# Designing a minibinder against an N-terminal domain-containing protein

The target is an N-terminal domain-containing protein, possibly just one domain of it.

Target sequence: MTNMEIVAHEAIVNNIYTKEQLENMIAAMQDLGLHTYGEWRKMGYQVRKGEKAKISTHLWKKSKKPEYEETENGKTKKNQRFYLCKAYLFTRDQVEKIEEKEKK

Starting binder: GNMSPERFISLFENAAARLRGNPSLLIKAAPKFRVLFRMARFSSEEKREIFRRLLPSLRKKYSRKTLRRFFEILAGDDGAEEVEELFQ

Structure prediction before any mutation:
């Protein structure tokens, strides 16, 4: 189950979107507007003070420390691993655009 | 209720017009439509119907290799048999 599938499922379960709303958003290729605090910041948005995550779930995250397995002749092969990590998702209505600050 | 094969096809065909025959865009869109496909819980026969109805128009724009990859993503592991049947 991909992260996209997890987020879509959580959106329904947590009453963020109706099934029909989600279908229409996907068909229109729209971003679902469900992201972690860090993801929102990368987009130039921050979660407003006092907001609580609408969704608490687990999402796949790539391990920083890949596993290696021994191949024939004793050589090693990189084996990338993924782990489920706790994730808190915020909606578009919980975030605000980060304004550029004027230089002093 | 669950999404019908007709509704899925309609939603996909509307989106496909915007892909303009670009293989990379088709493959990029596949995971999104996979979400809908999985949520609908289509039966084996419904999956076959969808694939048979989509393939003729898609074949005009995309290579066999691209379409196999697209349908593999769309169907996931649970629809792999139906994809294999489509390309026999």
């Amino acid at each position: 189950m991909t992260n996209m599938e997890i987020v879509a499922h959580e959106a329904i379960v947590n009453n963020i979107y109706t099934k029909e709303q989600l279908e229409n958003m996907i068909a229109a290729m729209q971003d679902l507007g469900l992201h972690t605090y860090g993801e929102w910041r990368k987009m130039g948005y921050q979660v407003r003070k006092g907001e609580k995550a609408k969704i608490s779930t687990h999402l796949w995250k790539k391990s920083k420390k890949p596993e290696y397995e021994e191949t024939e002749n004793g050589k090693t092969k990189k084996n990338q691993r993924f782990y489920l990590c706790k994730a808190y998702l915020f909606t578009r209505d919980q975030v605000e655009k980060i304004e550029e600050k004027e230089k002093k | 209720g669950n999404m019908s094969p007709e509704r899925f096809i309609s939603l996909f065909e509307n989106a496909a017009a915007r892909l303009r025959g670009n293989p990379s865009l088709l493959i990029k869109a596949a995971p999104k439509f996979r979400v809908l496909f999985r949520m609908a819980r289509f039966s084996s026969e419904e999956k076959r119907e969808i694939f048979r109805r989509l393939l003729p128009s898609l074949r005009k724009k995309y290579s066999r290799k691209t379409l196999r990859r697209f349908f593999e993503i769309l169907a996931g592991d649970d629809g792999a048999e139906e994809v294999e049947e489509l390309f026999q």

All structures and binding effects described here, however plausible, are computed predictions rather than measurements.

## Trial 1: V35->Y

Q: In the starting design, the first baseline, V35 on binder helix 2 packs against target M4, E5 and I26. What does tyrosine do here?

A: Predicted affinity falls. Y35 keeps target E5 but trades M4 and I26 for A8, H9 and L22, while binder M39 loses target L22. The ring probably cannot fit where valine sits.

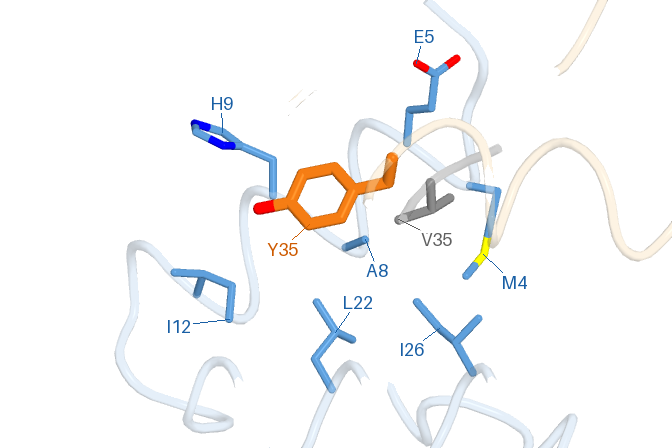
V35->Y, with the old side chain gray, the new one orange, and target residues including M4, E5, A8 and I26 blue. These views use one predicted model apiece and draw its polar contacts as dashes; the text goes by what most predictions agree on, which may be fewer bonds.

## Trial 2: L36->F

Q: Next on helix 2, binder L36 rests against target E23 and I26. How does phenylalanine compare?

A: It is predicted to bind far worse. No reliable bound arrangement emerges, so contacts cannot be assigned. The rigid ring may be too bulky here.

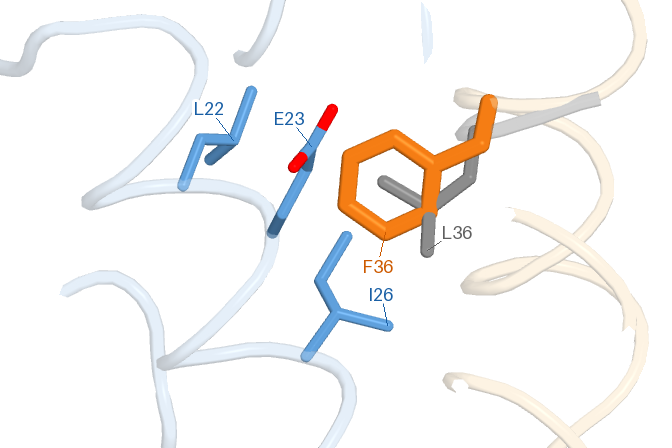
L36->F beside target L22, E23 and I26.

## Trial 3: G1->Q

Q: G1, in the binder's opening loop, only grazes target K19. What follows from glutamine?

A: Predicted affinity is about the same. Q1 also just brushes target K19, suggesting that the chain end contributes little.

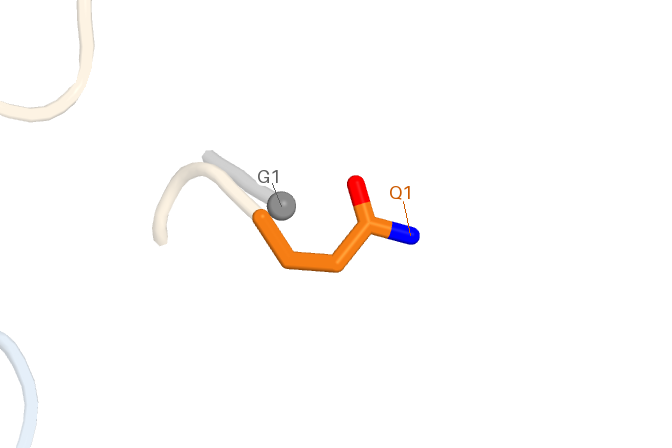
G1->Q, with no target residue near enough to draw.

## Trial 4: G1->R

Q: What if binder G1, at the fringe of target K19, becomes positively charged arginine?

A: The calculation shows no real preference. Contact with target K19 stays marginal, so the charge probably lies in solvent.

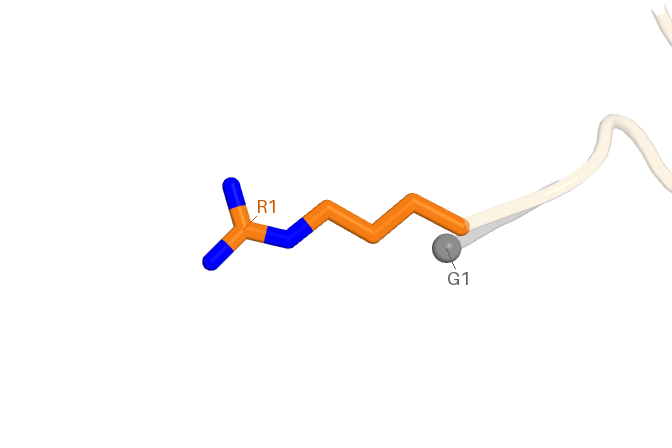
G1->R, with no target residue within drawing distance.

## Trial 5: L36->R

Q: Binder L36 touches both acidic E23 and nonpolar I26 on the target. How does arginine fare?

A: Predicted affinity falls sharply, and the binder cannot be placed with confidence. Together with the phenylalanine result, this suggests that the site needs leucine's size and nonpolar shape, despite the nearby acid.

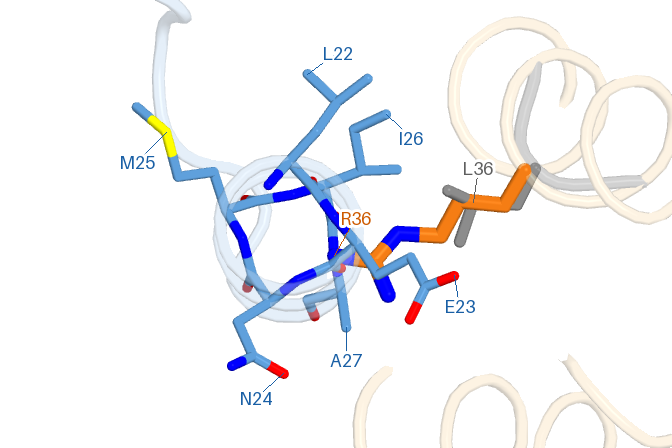
L36->R laid onto the baseline's pose, near target L22, E23, I26 and A27.

## Trial 6: A29->S

Q: A29 on binder helix 2 lies against target M29. What is the effect of serine's hydroxyl?

A: Predicted binding is essentially unchanged. S29 keeps that contact, and binder V35 picks up target A8. Serine seems small enough to fit.

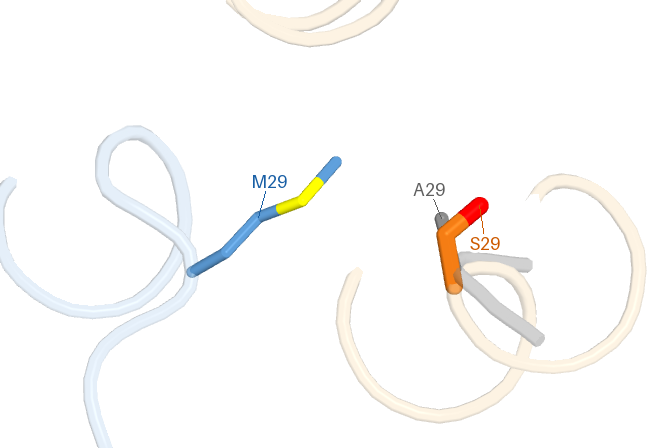
A29->S beside target M29.

## Trial 7: V35->W

Q: Binder V35 nestles among target M4, E5 and I26. What happens with tryptophan?

A: The replacement is disfavored by the calculation, and its binding geometry is uncertain. As with tyrosine, a large aromatic group probably overfills the space.

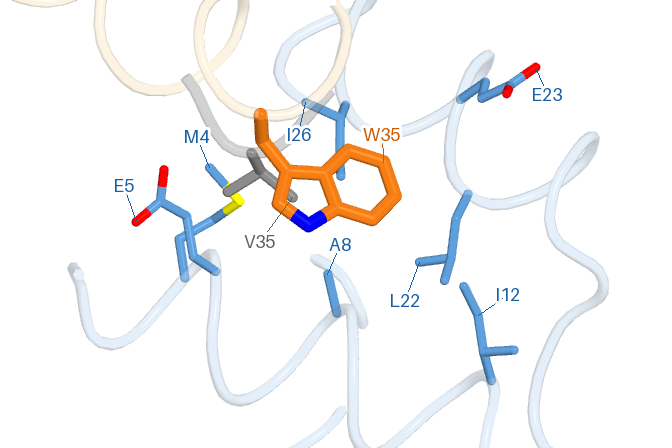
V35->W among target M4, E5, A8, L22 and I26.

## Trial 8: R18->K

Q: R18 on binder helix 1 hydrogen-bonds to the backbone of target A27. How does lysine compare?

A: Predicted affinity holds steady. K18 makes no lasting target contact, so that hydrogen bond appears to matter little in this design.

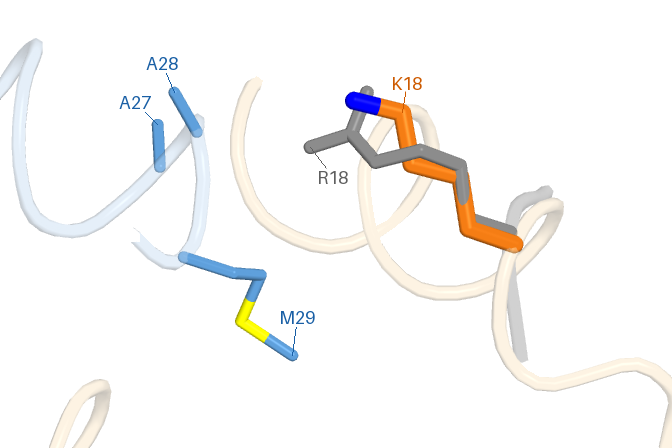
R18->K near target A27, A28 and M29.

## Trial 9: N2->G

Q: Binder loop residue N2 scarcely reaches target K19. What if its side chain is removed?

A: There is little predicted effect on binding. G2 is equally peripheral to target K19, which likely explains the indifference. The starting design is still the baseline.

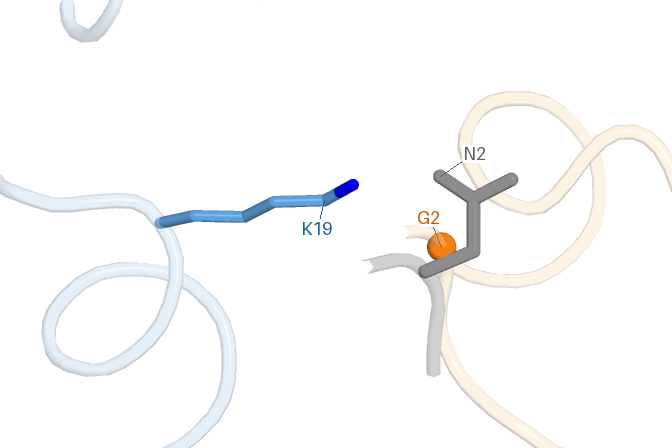
N2->G near target K19.

## Trial 10: K32->M

Q: K32 on binder helix 2 leans on target M4 and M29. What does methionine change?

A: Predicted affinity rises, and K32->M enters the baseline. M32 packs against target I26 and M29. Binder A15, R18 and L19 also close around target M29, although binder A29 loses touch with it. An uncharged, flexible chain probably suits this nonpolar patch better than lysine, whose charge is costly to bury.

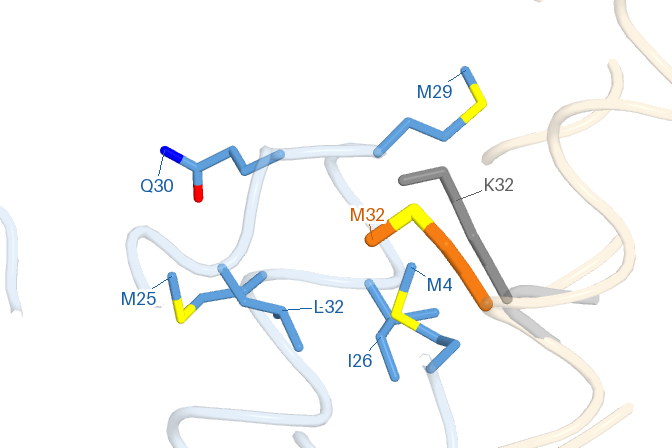
K32->M among target M4, M25, I26 and M29.

## Trial 11: R34->N

Q: R34 on binder helix 2 lies against target E5 and forms a salt bridge with it. How does asparagine perform?

A: It is predicted to diminish binding. Short, neutral N34 has no stable target contact. Elsewhere, binder A15, R18 and L19 leave target M29, while binder R7 hydrogen-bonds to target N24 and binder L11 and F33 meet target A27. These gains apparently do not repay the lost charge pair and packing.

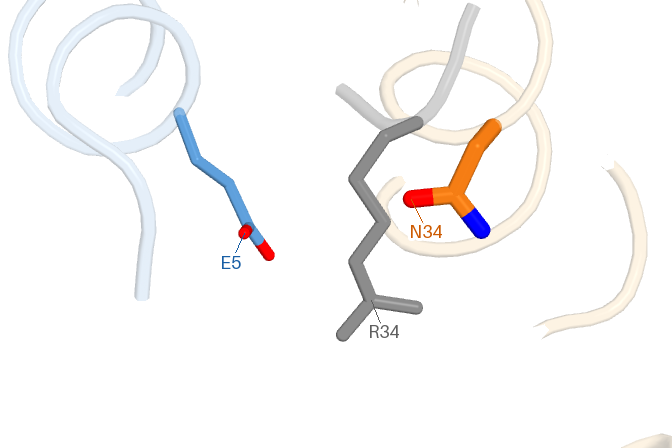
R34->N beside target E5.

## Trial 12: N14->M

Q: N14 on binder helix 1 has no consistent contact with the target. What comes of methionine here?

A: The design is predicted to bind better, and N14->M joins K32->M in the baseline. M14 reaches target A27, binder L11 packs against target E23 and A27, and binder A15 forms a backbone-to-backbone hydrogen bond with target A27. The longer nonpolar chain may help seat helix 1.

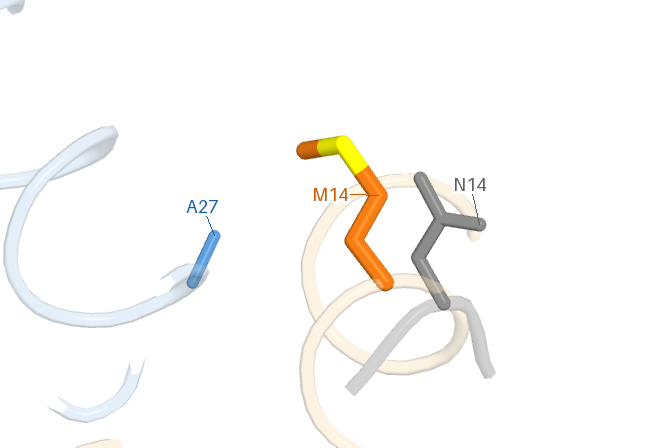
N14->M beside target A27.

## Trial 13: A29->V

Q: In the current baseline, binder A29 again touches target M29. How does valine fare?

A: Predicted affinity is lower. V29 retains target M29, but binder M14's packing and A15's hydrogen bond with target A27 disappear, as does binder R18's contact with target A28. Since serine was tolerated earlier, valine's branched bulk is the likely problem, perhaps nudging helix 1 away.

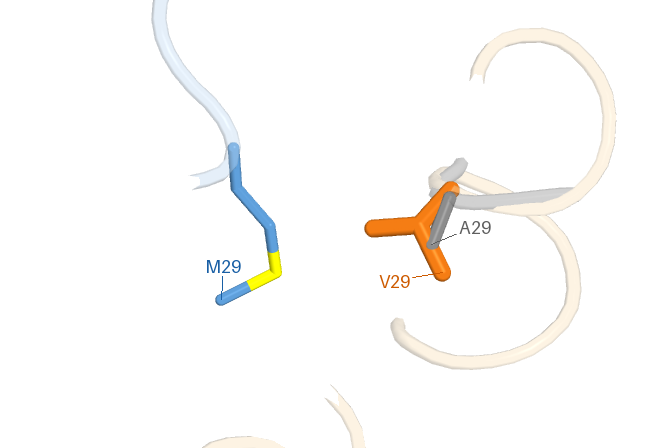
A29->V beside target M29.

## Trial 14: A15->V

Q: A15 on binder helix 1 sits against target A27 and M29, with a backbone hydrogen bond to the former. What does valine do here?

A: It is strongly disfavored by the calculation. V15 touches both residues, but the hydrogen bond is gone. Binder L11 and M14 also lose target A27, and binder R18 loses target A28. Alanine's small size probably lets the two backbones approach closely.

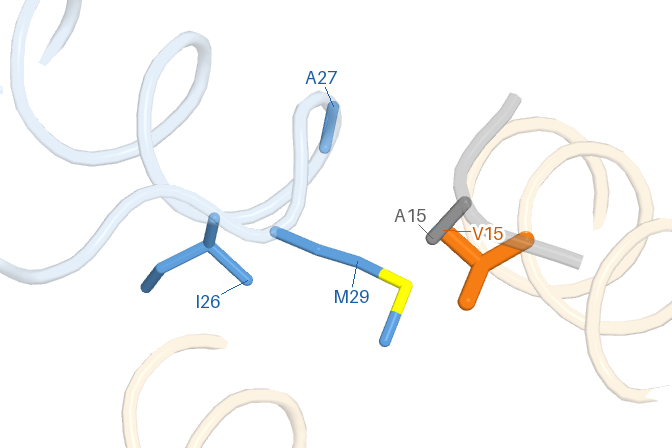
A15->V near target I26, A27 and M29.

## Trial 15: P31->E

Q: P31 on binder helix 2 now only skims target M4. What is the effect of glutamate?

A: It is predicted to boost binding, and the baseline takes it up. E31 still hardly touches target M4, so its own contacts do not explain the gain. Binder K28 and F33 gain packing against target M29 and A27, respectively. Removing proline, which cannot donate a backbone hydrogen bond, may let the helix settle more favorably.

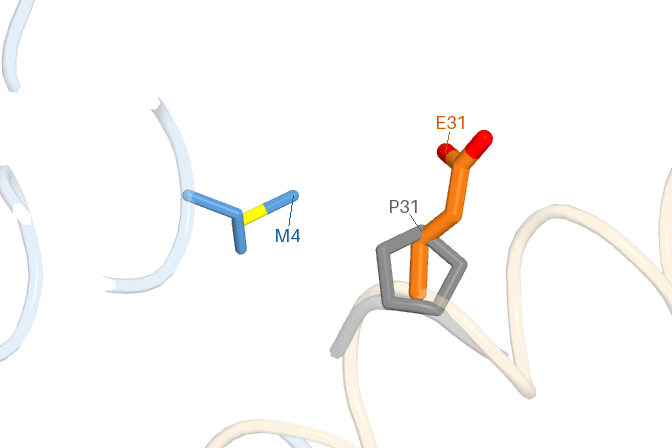
P31->E near target M4.

## Trial 16: M3->H

Q: M3, in the binder's opening loop, rests on target E23. How does histidine compare?

A: Predicted affinity barely moves, and the baseline stays. H3 gives up target E23 and only brushes K19, suggesting that this loop contact is dispensable.

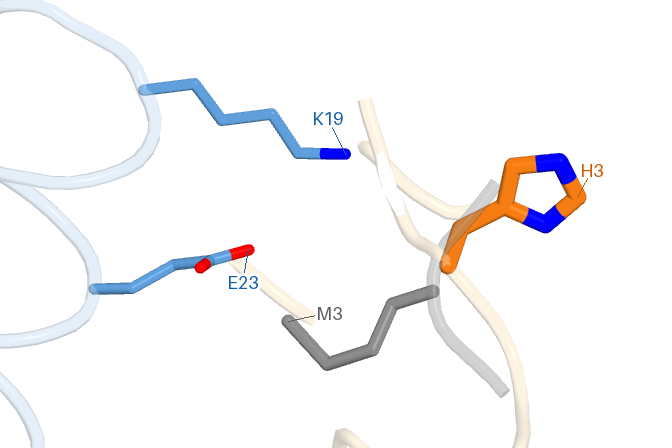
M3->H near target K19 and E23.

## What this target wants from a binder

The best design carries N14->M/P31->E/K32->M. It is predicted to bind far better than the start, with a confidently modelled interface.

Final binder: GNMSPERFISLFEMAAARLRGNPSLLIKAAEMFRVLFRMARFSSEEKREIFRRLLPSLRKKYSRKTLRRFFEILAGDDGAEEVEELFQ

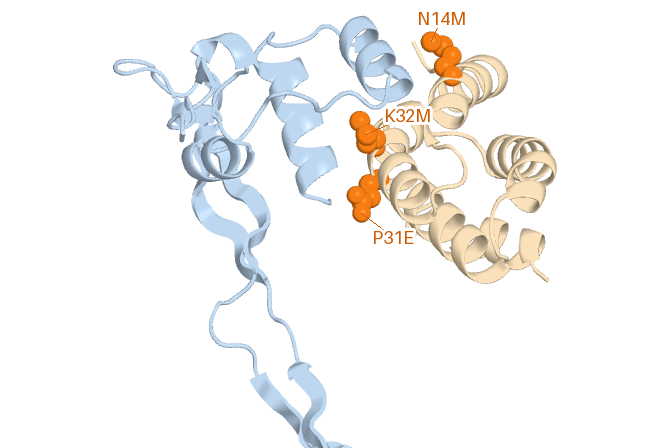
The final complex, with the target pale blue, the binder pale orange and the side chains that differ from the start as orange spheres.

The predictions favor close nonpolar packing around target I26, A27 and M29, with methionine at binder positions 14 and 32. Binder L11, L19 and F33 also line this patch, though none is varied here. Small side chains are preferred at binder positions 15 (alanine) and 29 (alanine, or serine in the starting design), and valine is disfavored at both.

Along binder helix 2, the calculations favor V35 over large aromatics, L36 over phenylalanine or arginine, and glutamate over proline at position 31. They also favor keeping binder R34, which joins R38 in forming salt bridges with target E5. The replacements tried at binder positions 1 to 3, and lysine at 18, leave predicted affinity about the same.